Researcher: This site on a bacterial carboxylate-amine ligase mixes exposed nonpolar side chains with charged ones. How can a binder cover the former without stranding the latter away from water?

The target is: MKIIEDAIKRGADNLSEFESKQILSAYGIPVTSEKTAKTLEEAVSAANSIGYPIVLKASGENLQHKTELDLIRLDLKDESQVRLAYKELLSESTIPITEVLIQQMLRGNRELMAGLKRDSQFGPCVVFGLGGVLAEILEDVSIRVAPITTFDAMDMMDNIRGKKILEPFRGKPSVDRKTMAELLITLGKIGLENDAVGEIDINPIKLIEGQPVAVDALIILKRIS

The starting 92-residue minibinder is: MDEEEVEEFREEVEEALRQMRRFYREYRPFFEENPKYERKFKQLFKLLLKQQENINKAENPEDVPEEYVEDFEILVIELELFIEEVEERARR

Folding the sequences together gives this model.
């Protein structure tokens, strides 16, 4: 893929969040509505086009800990807030910020994670689990070797301890299991088709009317020695 | 939400708080020996207290969004998983 080839040519270790989601979207994985901007007026235009509320994030291929570095501004409800947040983000950063990601803010508290890792013996493996408050205590994930069948994907969802979060509650539908299964199958496919992809981390995936949407994504490129 | 729905929701949050207080007392020796788990308990308990605060701040039942109930139901699932983990660890 051209995005991956271009990143390799410039010596990048990983794709930007925007580039990562472009890969995911090209494979049919649902992602947030988003655009990049290099100027304040571009950011405002993008926000008006996408619709409020808006998230602003610093953008770049080496920005992996945006929340911990205060590089994210959430819940921006109008143009005035976007203008203020943009200026604050650029002025308060300890590193040069060359562009900003403007992203639709999705509501919903059900958060999942999925990803791809490479095992030295078995090749690409797909990971699925809970996000949220308990992730670090429970380590509640299921893992399968690619290629992932529909049965594997359904079984992965059934084999986490926190699978109750996938069920319907209080007027909200269950996860669309078909769509989630296709996401997991597709992660395996990306790994099998792209040797340069070392790791994929999608966290969080939010459920919007049962539909899984990748909100944050990171693709780490495989180092060639 | 209507007045009866909000009152039922308030009572559910209060019951969850009572259950978690009882759980903490029952497993106090475990928490004293396992600071990582005690910190997580306090984090979860604070989220429950925030739910109660949010309900109590509302001037009218109409001002309590149904989203708060969704948040609480997710939190209950997380509490149940945490309780099971603590119980399993305490048996060892």
């Amino acid at each position: 893929m051209k995005i991956i080839e271009d990143a390799i040519k410039r010596g990048a270790d990983n794709l930007s969040e925007f580039e990562s989601k472009q890969i995911l979207s090209a494979y049919g994985i649902p992602v947030t509505s988003e655009k990049t901007a290099k100027t304040l007026e571009e950011a405002v235009s993008a926000a008006n086009s996408i619709g409020y509320p808006i998230v602003l994030k610093a953008s770049g291929e080496n920005l992996q800990h945006k929340t911990e570095l205060d590089l994210i501004r959430l819940d921006l409800k109008d143009e005035s807030q976007v203008r203020l947040a943009y200026k604050e983000l650029l002025s308060e950063s300890t590193i040069p910020i060359t562009e900003v990601l403007i992203q639709q803010m999705l509501r919903g508290n059900r958060e999942l994670m999925a990803g791809l890792k490479r095992d030295s013996q078995f090749g690409p493996c797909v990971v699925f689990g809970l996000g949220g408050v308990l992730a670090e205590i429970l380590e509640d994930v299921s893992i399968r070797v690619a290629p992932i069948t529909t049965f594997d994907a359904m079984d992965m969802m059934d084999n986490i301890r926190g699978k109750k979060i996938l069920e319907p509650f209080r007027g909200k539908p269950s996860v669309d299991r078909k769509t989630m299964a296709e996401l997991l199958i597709t992660l395996g496919k990306i790994g099998l088709e792209n040797d340069a992809v070392g790791e994929i981390d999608i966290n969080p995936i939010k459920l919007i009317e049962g539909q899984p949407v990748a909100v944050d994504a990171l693709i780490i490129l495989k180092r060639i020695s | 939400m209507d007045e009866e729905e909000v009152e039922e929701f308030r009572e559910e949050v209060e019951e969850a708080l009572r259950q978690m207080r009882r759980f903490y007392r029952e497993y106090r020796p475990f928490f004293e020996e396992n600071p990582k788990y005690e910190r997580k308990f306090k984090q979860l308990f604070k989220l429950l207290l925030k739910q109660q605060e949010n309900i109590n701040k509302a001037e009218n039942p109409e001002d309590v969004p149904e989203e708060y109930v969704e948040d609480f139901e997710i939190l209950v699932i997380e509490l149940e998983l945490f309780i099971e983990e603590v119980e399993e660890r305490a048996r060892r």

Modeller: Every structure and binding effect here is computed, not measured. The binder's second helix meets target Val133 and Ile137, while its third runs from target Asn109 and Phe169 toward Leu138 and Arg161. Residues we mention above 100 belong to the target, the rest to the binder.

Researcher: Would tyrosine 37 to phenylalanine, valine 69 to alanine, glutamate 73 to alanine and isoleucine 77 to glutamate make the binder better?

Modeller: Probably not; it looks worse. The original residues touch target Ile137, Arg170, Phe169, Lys164 and Ile165. The mutant cannot be placed reliably, and no single mutation can be blamed.

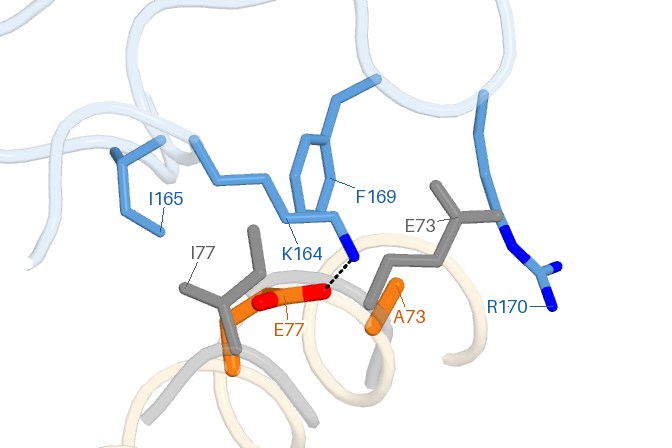
Isoleucine 77 to glutamate and glutamate 73 to alanine, old side chains gray and new orange, with target Lys164 and Phe169 in blue. In every panel, a dashed line is a polar contact in that particular model; a bond that most other predictions lack is treated as absent in the text.

Researcher: True or false: tyrosine 37 to arginine, isoleucine 77 to glycine, leucine 81 to proline and phenylalanine 82 to tyrosine would boost affinity.

Modeller: False; predicted affinity falls, with no dependable pose. Ile77 and Leu81 rest against target Ile165 and Leu138, respectively. Glycine and proline may forfeit that packing and destabilize the third helix.

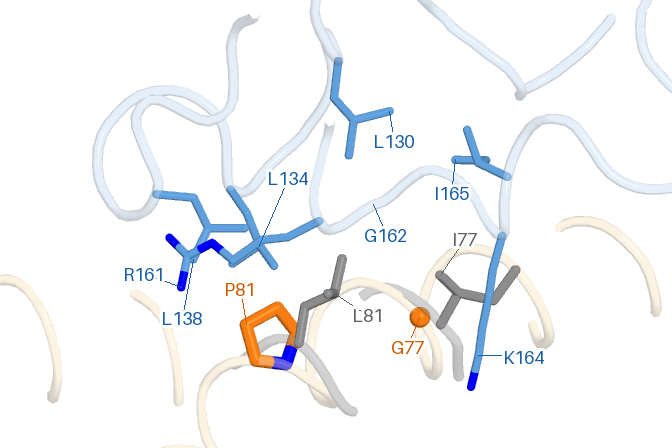
Leucine 81 to proline and isoleucine 77 to glycine, overlaid on the earlier pose near target Leu138 and Ile165.

Researcher: I'm worried isoleucine 77 to aspartate alone might wreck binding. Should I be?

Modeller: Yes, binding is predicted to worsen. Losing nonpolar contact with target Lys164 and Ile165 may be costly in this sequence, though the mutant's placement is uncertain. The start remains the working design.

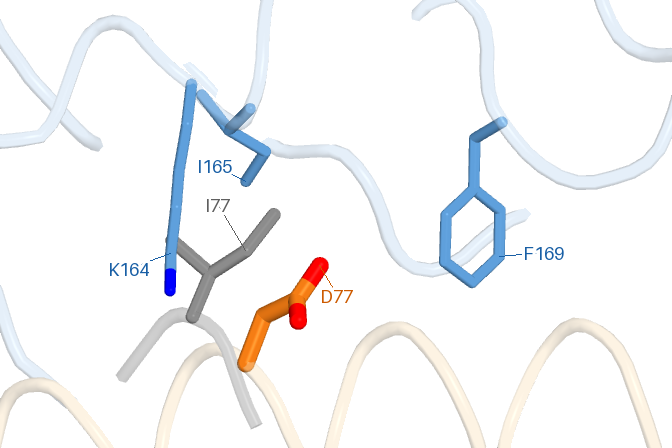
Isoleucine 77 to aspartate near target Lys164, Ile165 and Phe169.

Researcher: Would aspartate 71 to glutamine with leucine 81 to isoleucine help?

Modeller: Probably, yes, and this becomes the working design. On the third helix, Gln71 keeps the hydrogen bond to target Asn109 and adds packing against it. Ile81 retains Arg161 but leaves Leu138 and Gly162. Either mutation could be responsible.

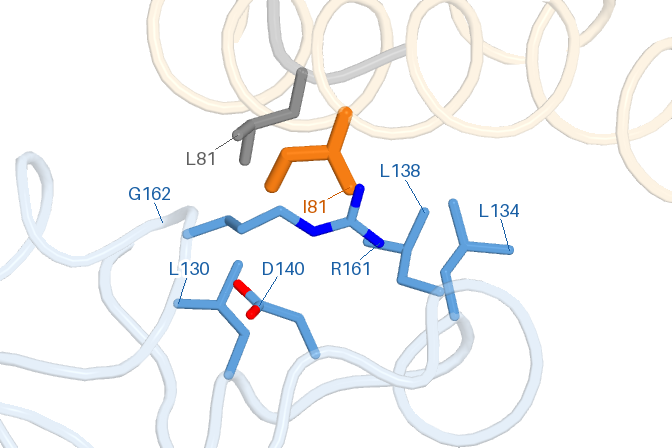
Leucine 81 to isoleucine near target Leu138 and Arg161.

Researcher: True or false: glutamate 70 to tryptophan would raise affinity.

Modeller: False; computed affinity drops sharply. Glu70, on the third helix, hydrogen-bonds to target Asn109, lies against Phe169 and Arg170, and forms a salt bridge with Lys172. Bulky, neutral tryptophan presumably cannot replace that network, and no clear pose emerges.

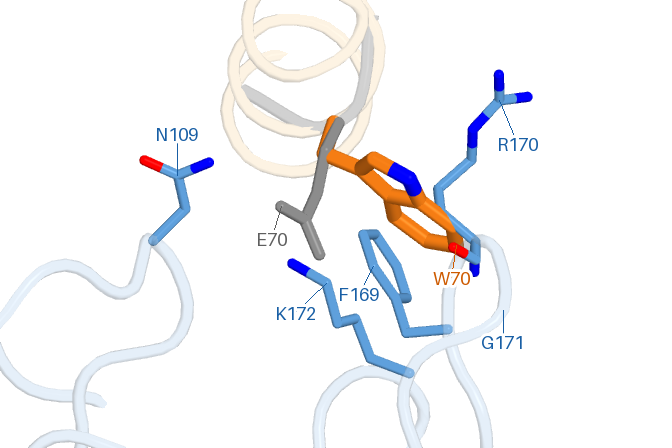
Glutamate 70 to tryptophan, overlaid on the earlier pose near target Asn109 and Lys172.

Researcher: Should I worry about glutamine 43 to leucine?

Modeller: No, it is expected to enhance binding, and it stays. This second-helix glutamine only grazes target Leu134 and Ile137. Leucine settles against Ile137, plausibly a better match for that nonpolar surface.

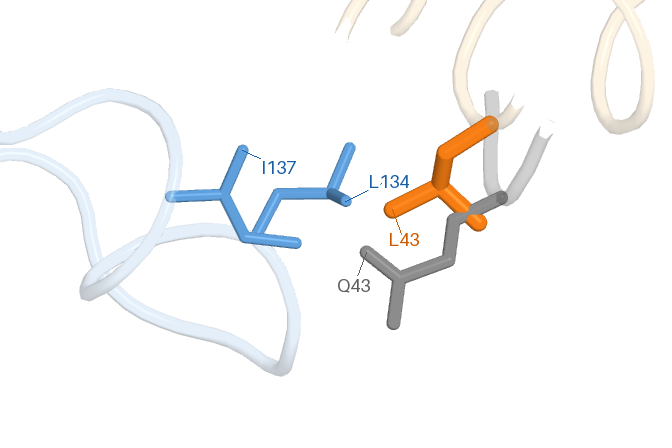
Glutamine 43 to leucine near target Leu134 and Ile137.

Researcher: Would valine 69 to tyrosine, glutamine 71 to tyrosine and glutamate 73 to lysine improve things?

Modeller: Probably not; it looks far worse, without a trustworthy pose. Val69 and Glu73 both meet target Arg170, the latter through a salt bridge. Lysine might repel that arginine, while the tyrosines might crowd it and Asn109.

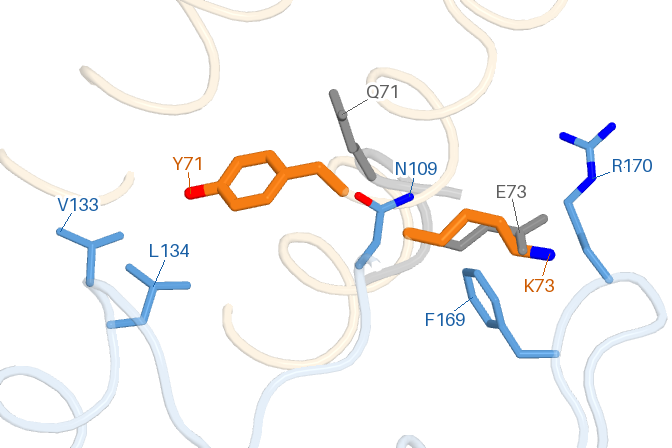
Glutamine 71 to tyrosine and glutamate 73 to lysine near target Asn109 and Arg170.

Researcher: True or false: leucine 44 to tyrosine, glutamate 70 to tryptophan, glutamate 73 to tyrosine and isoleucine 74 to leucine would boost affinity.

Modeller: False; modelled affinity plunges, and the new contacts are unresolved. Salt bridges to target Lys172 and Arg170 lose their acids, and Trp70 is already damaging alone.

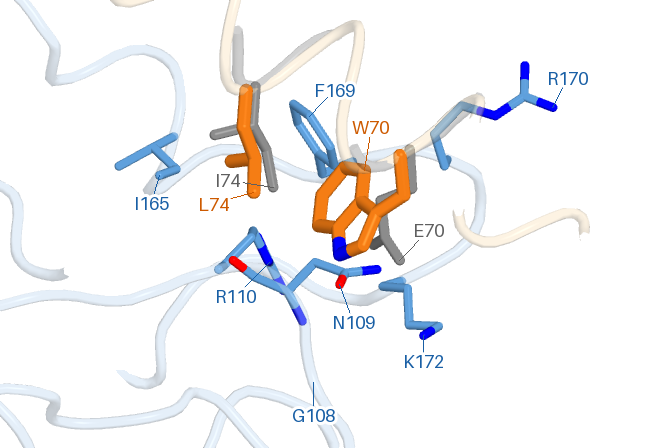
Glutamate 70 to tryptophan and isoleucine 74 to leucine, overlaid on the earlier pose near target Asn109 and Phe169.

Researcher: I'm worried lysine 40 to leucine might hurt. Should I be?

Modeller: Yes, binding is predicted to weaken. From the second helix, Lys40 hydrogen-bonds to the backbone of target Ile137. Leucine touches Ile137 and Leu138, but its side chain cannot donate that bond, which may explain the loss.

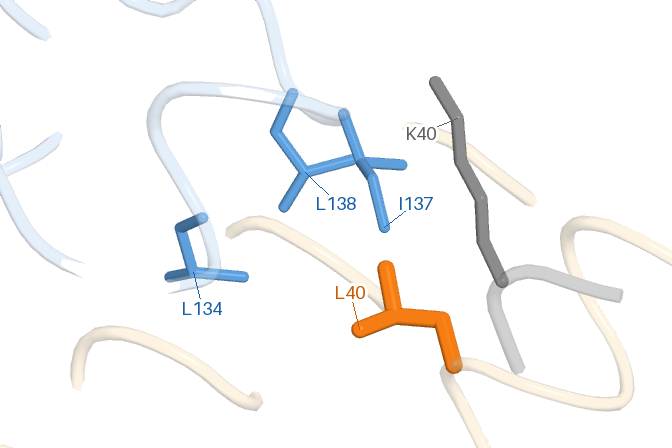
Lysine 40 to leucine near target Ile137 and Leu138.

Researcher: Would lysine 40 to arginine, valine 69 to alanine, glutamate 73 to alanine and glutamate 80 to aspartate make it better?

Modeller: Probably not; it looks about unchanged, so the working design stands. Arg40 keeps the backbone bond and adds a salt bridge to target Glu139, while those from positions 73 and 80 to Arg170 and Lys164 disappear. The effects may cancel.

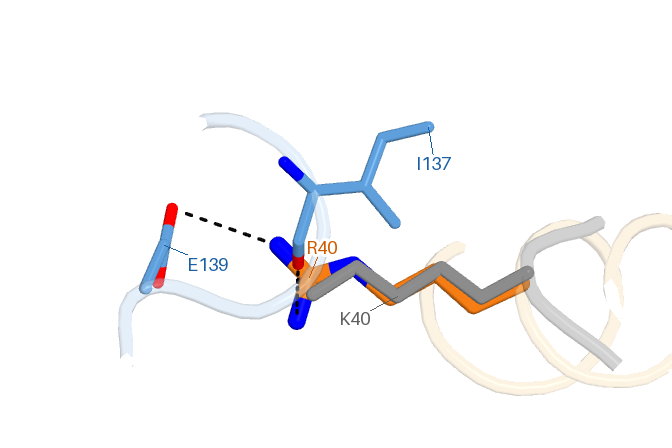
Lysine 40 to arginine near target Ile137 and Glu139.

Researcher: True or false: glutamate 73 to leucine would increase affinity.

Modeller: False; predicted affinity stays level, and glutamate remains. Leucine still contacts target Phe169 and Arg170, suggesting the salt bridge to Arg170 is dispensable.

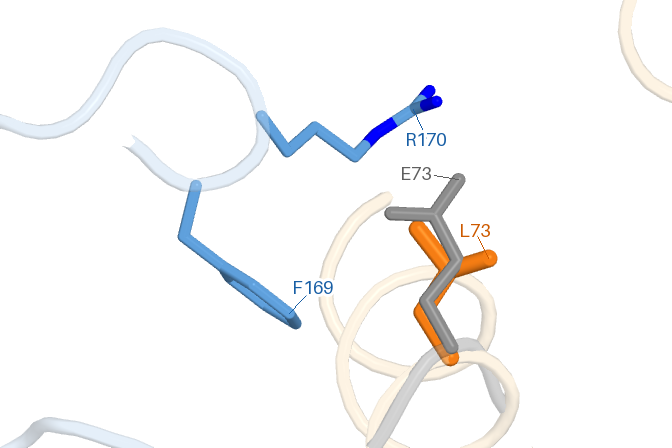
Glutamate 73 to leucine near target Phe169 and Arg170.

Researcher: Should glutamate 78 to alanine worry me?

Modeller: No, modelled binding improves, and alanine joins the working design. Both residues sit against target Leu134 and Leu138, so alanine probably avoids the cost of burying a charge there.

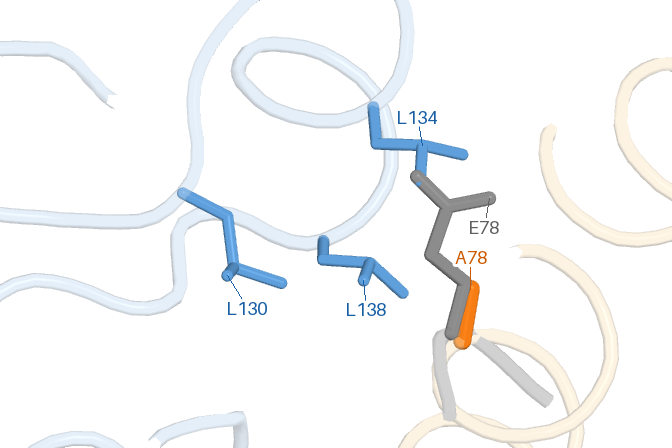
Glutamate 78 to alanine near target Leu134 and Leu138.

Researcher: Would leucine 47 to asparagine, glutamate 73 to alanine, isoleucine 77 to aspartate and glutamate 85 to methionine help?

Modeller: Probably, yes; all four carry forward. Asn47 firms up a marginal contact with target Val133, as Met85 does with Leu138 and Arg161. Ala73 keeps Phe169 but loses Arg170, and Asp77 trades Phe169 for a salt bridge with Lys164. Asp77 alone looks harmful in the starting design, so context seems to matter, though its share here is unknown.

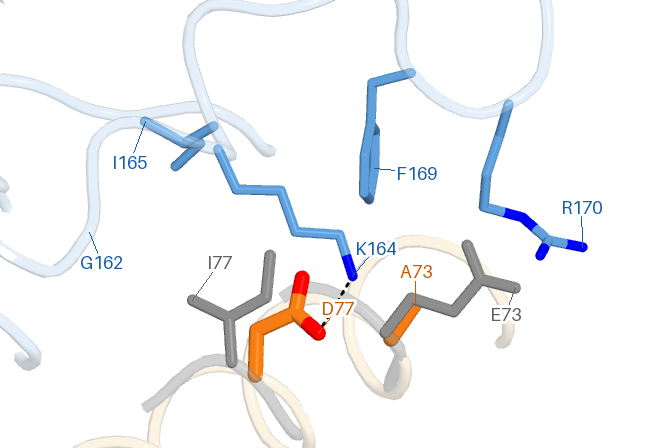
Isoleucine 77 to aspartate and glutamate 73 to alanine near target Lys164 and Phe169.

Researcher: True or false: lysine 40 to arginine, leucine 44 to arginine, glutamate 70 to aspartate and glutamate 84 to lysine would boost affinity.

Modeller: False; computed affinity falls steeply, with no reliable placement. Arg44 puts charge where leucine meets target Ile137, and Lys84 might repel Arg161, but neither is isolated.

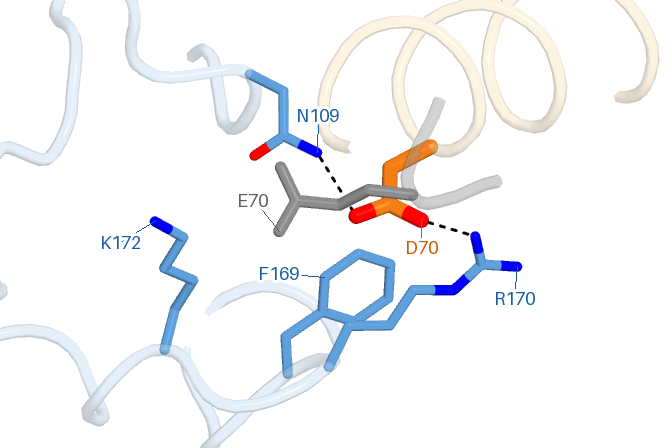
Glutamate 70 to aspartate near target Asn109 and Lys172.

Researcher: I'm worried about glutamate 70 to threonine, alanine 78 to tryptophan and isoleucine 81 to glutamate. Should I be?

Modeller: Yes, predicted binding is far worse, and the pose is uncertain. Threonine cannot form the salt bridge to target Lys172, tryptophan may crowd Leu134, and glutamate would bring charge beside Leu138.

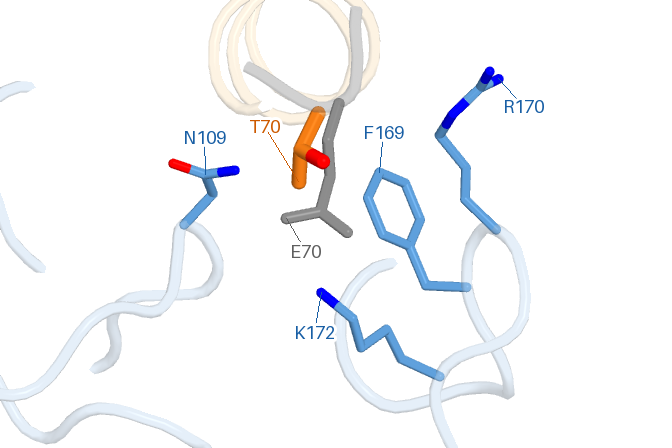
Glutamate 70 to threonine, overlaid on the earlier pose near target Asn109 and Lys172.

Researcher: Would leucine 49 to lysine with glutamate 70 to aspartate be an improvement?

Modeller: Probably not; it looks much the same, and neither is kept. Position 49 makes no lasting target contact either way. Asp70 loses target Asn109 and Lys172 but forms a salt bridge with Arg170, so a shorter acid apparently suffices.

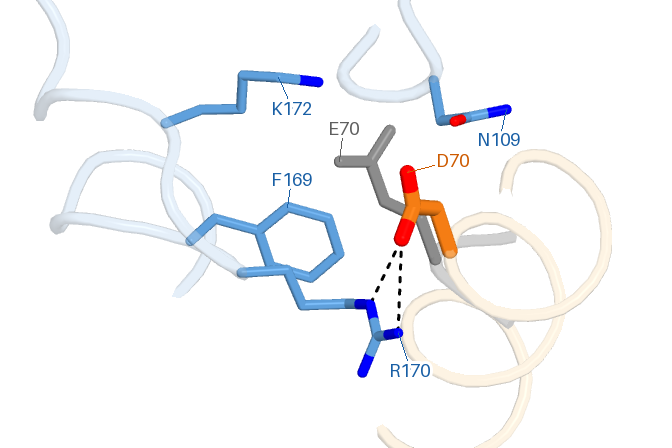
Glutamate 70 to aspartate near target Arg170 and Lys172.

Researcher: True or false: lysine 36 to histidine, lysine 40 to arginine and asparagine 54 to lysine would raise affinity.

Modeller: True, predicted affinity rises, and all three stay. Lys36 has no steady partner, whereas His36 hydrogen-bonds to target Glu139. Arg40 keeps lysine's salt bridge to Glu139 and adds hydrogen bonds to the backbone of Ile137 and Leu138. Position 54 stays off the interface, so the other two are likelier contributors.

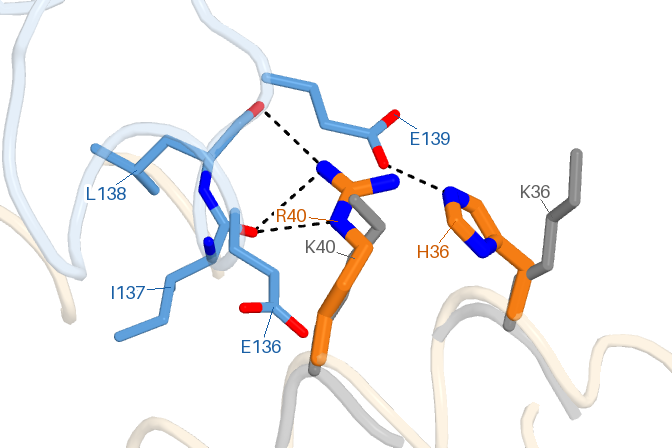
Lysine 40 to arginine and lysine 36 to histidine near target Ile137, Leu138 and Glu139.

Researcher: Which design is best overall?

Modeller: That last mutant, predicted to be far better than the start, with a confidently modelled interface: MDEEEVEEFREEVEEALRQMRRFYREYRPFFEENPHYERRFKLLFKNLLKQQEKINKAENPEDVPEEYVEQFAILVDALEIFIEMVEERARR

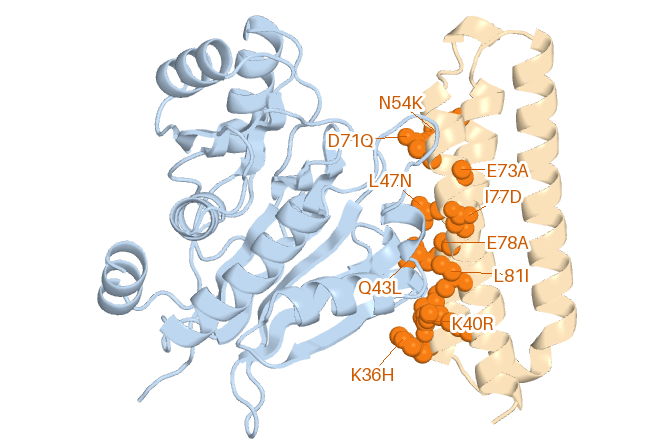
The final complex, target pale blue and binder pale orange, with side chains that differ from the start as orange spheres.

Researcher: So what does this target want from a binder?

Modeller: The predictions favor an acid at binder position 70, near target Arg170 and Lys172, and a positive hydrogen-bond donor at 40, facing the Ile137 backbone and Glu139. Over the nonpolar patch, they favor leucine at 43 and alanine at 78. Leu44, Ile74 and Ile81 supply further packing. His36, Gln71 and Asp77 find polar partners, though they improve the design only within combinations.

The predictions argue against tryptophan at 70 and leucine at 40. Less certainly, they discourage bulk at 78, charge at 44, 78 or 81, positive residues facing the target's arginines, and helix breakers in the third helix.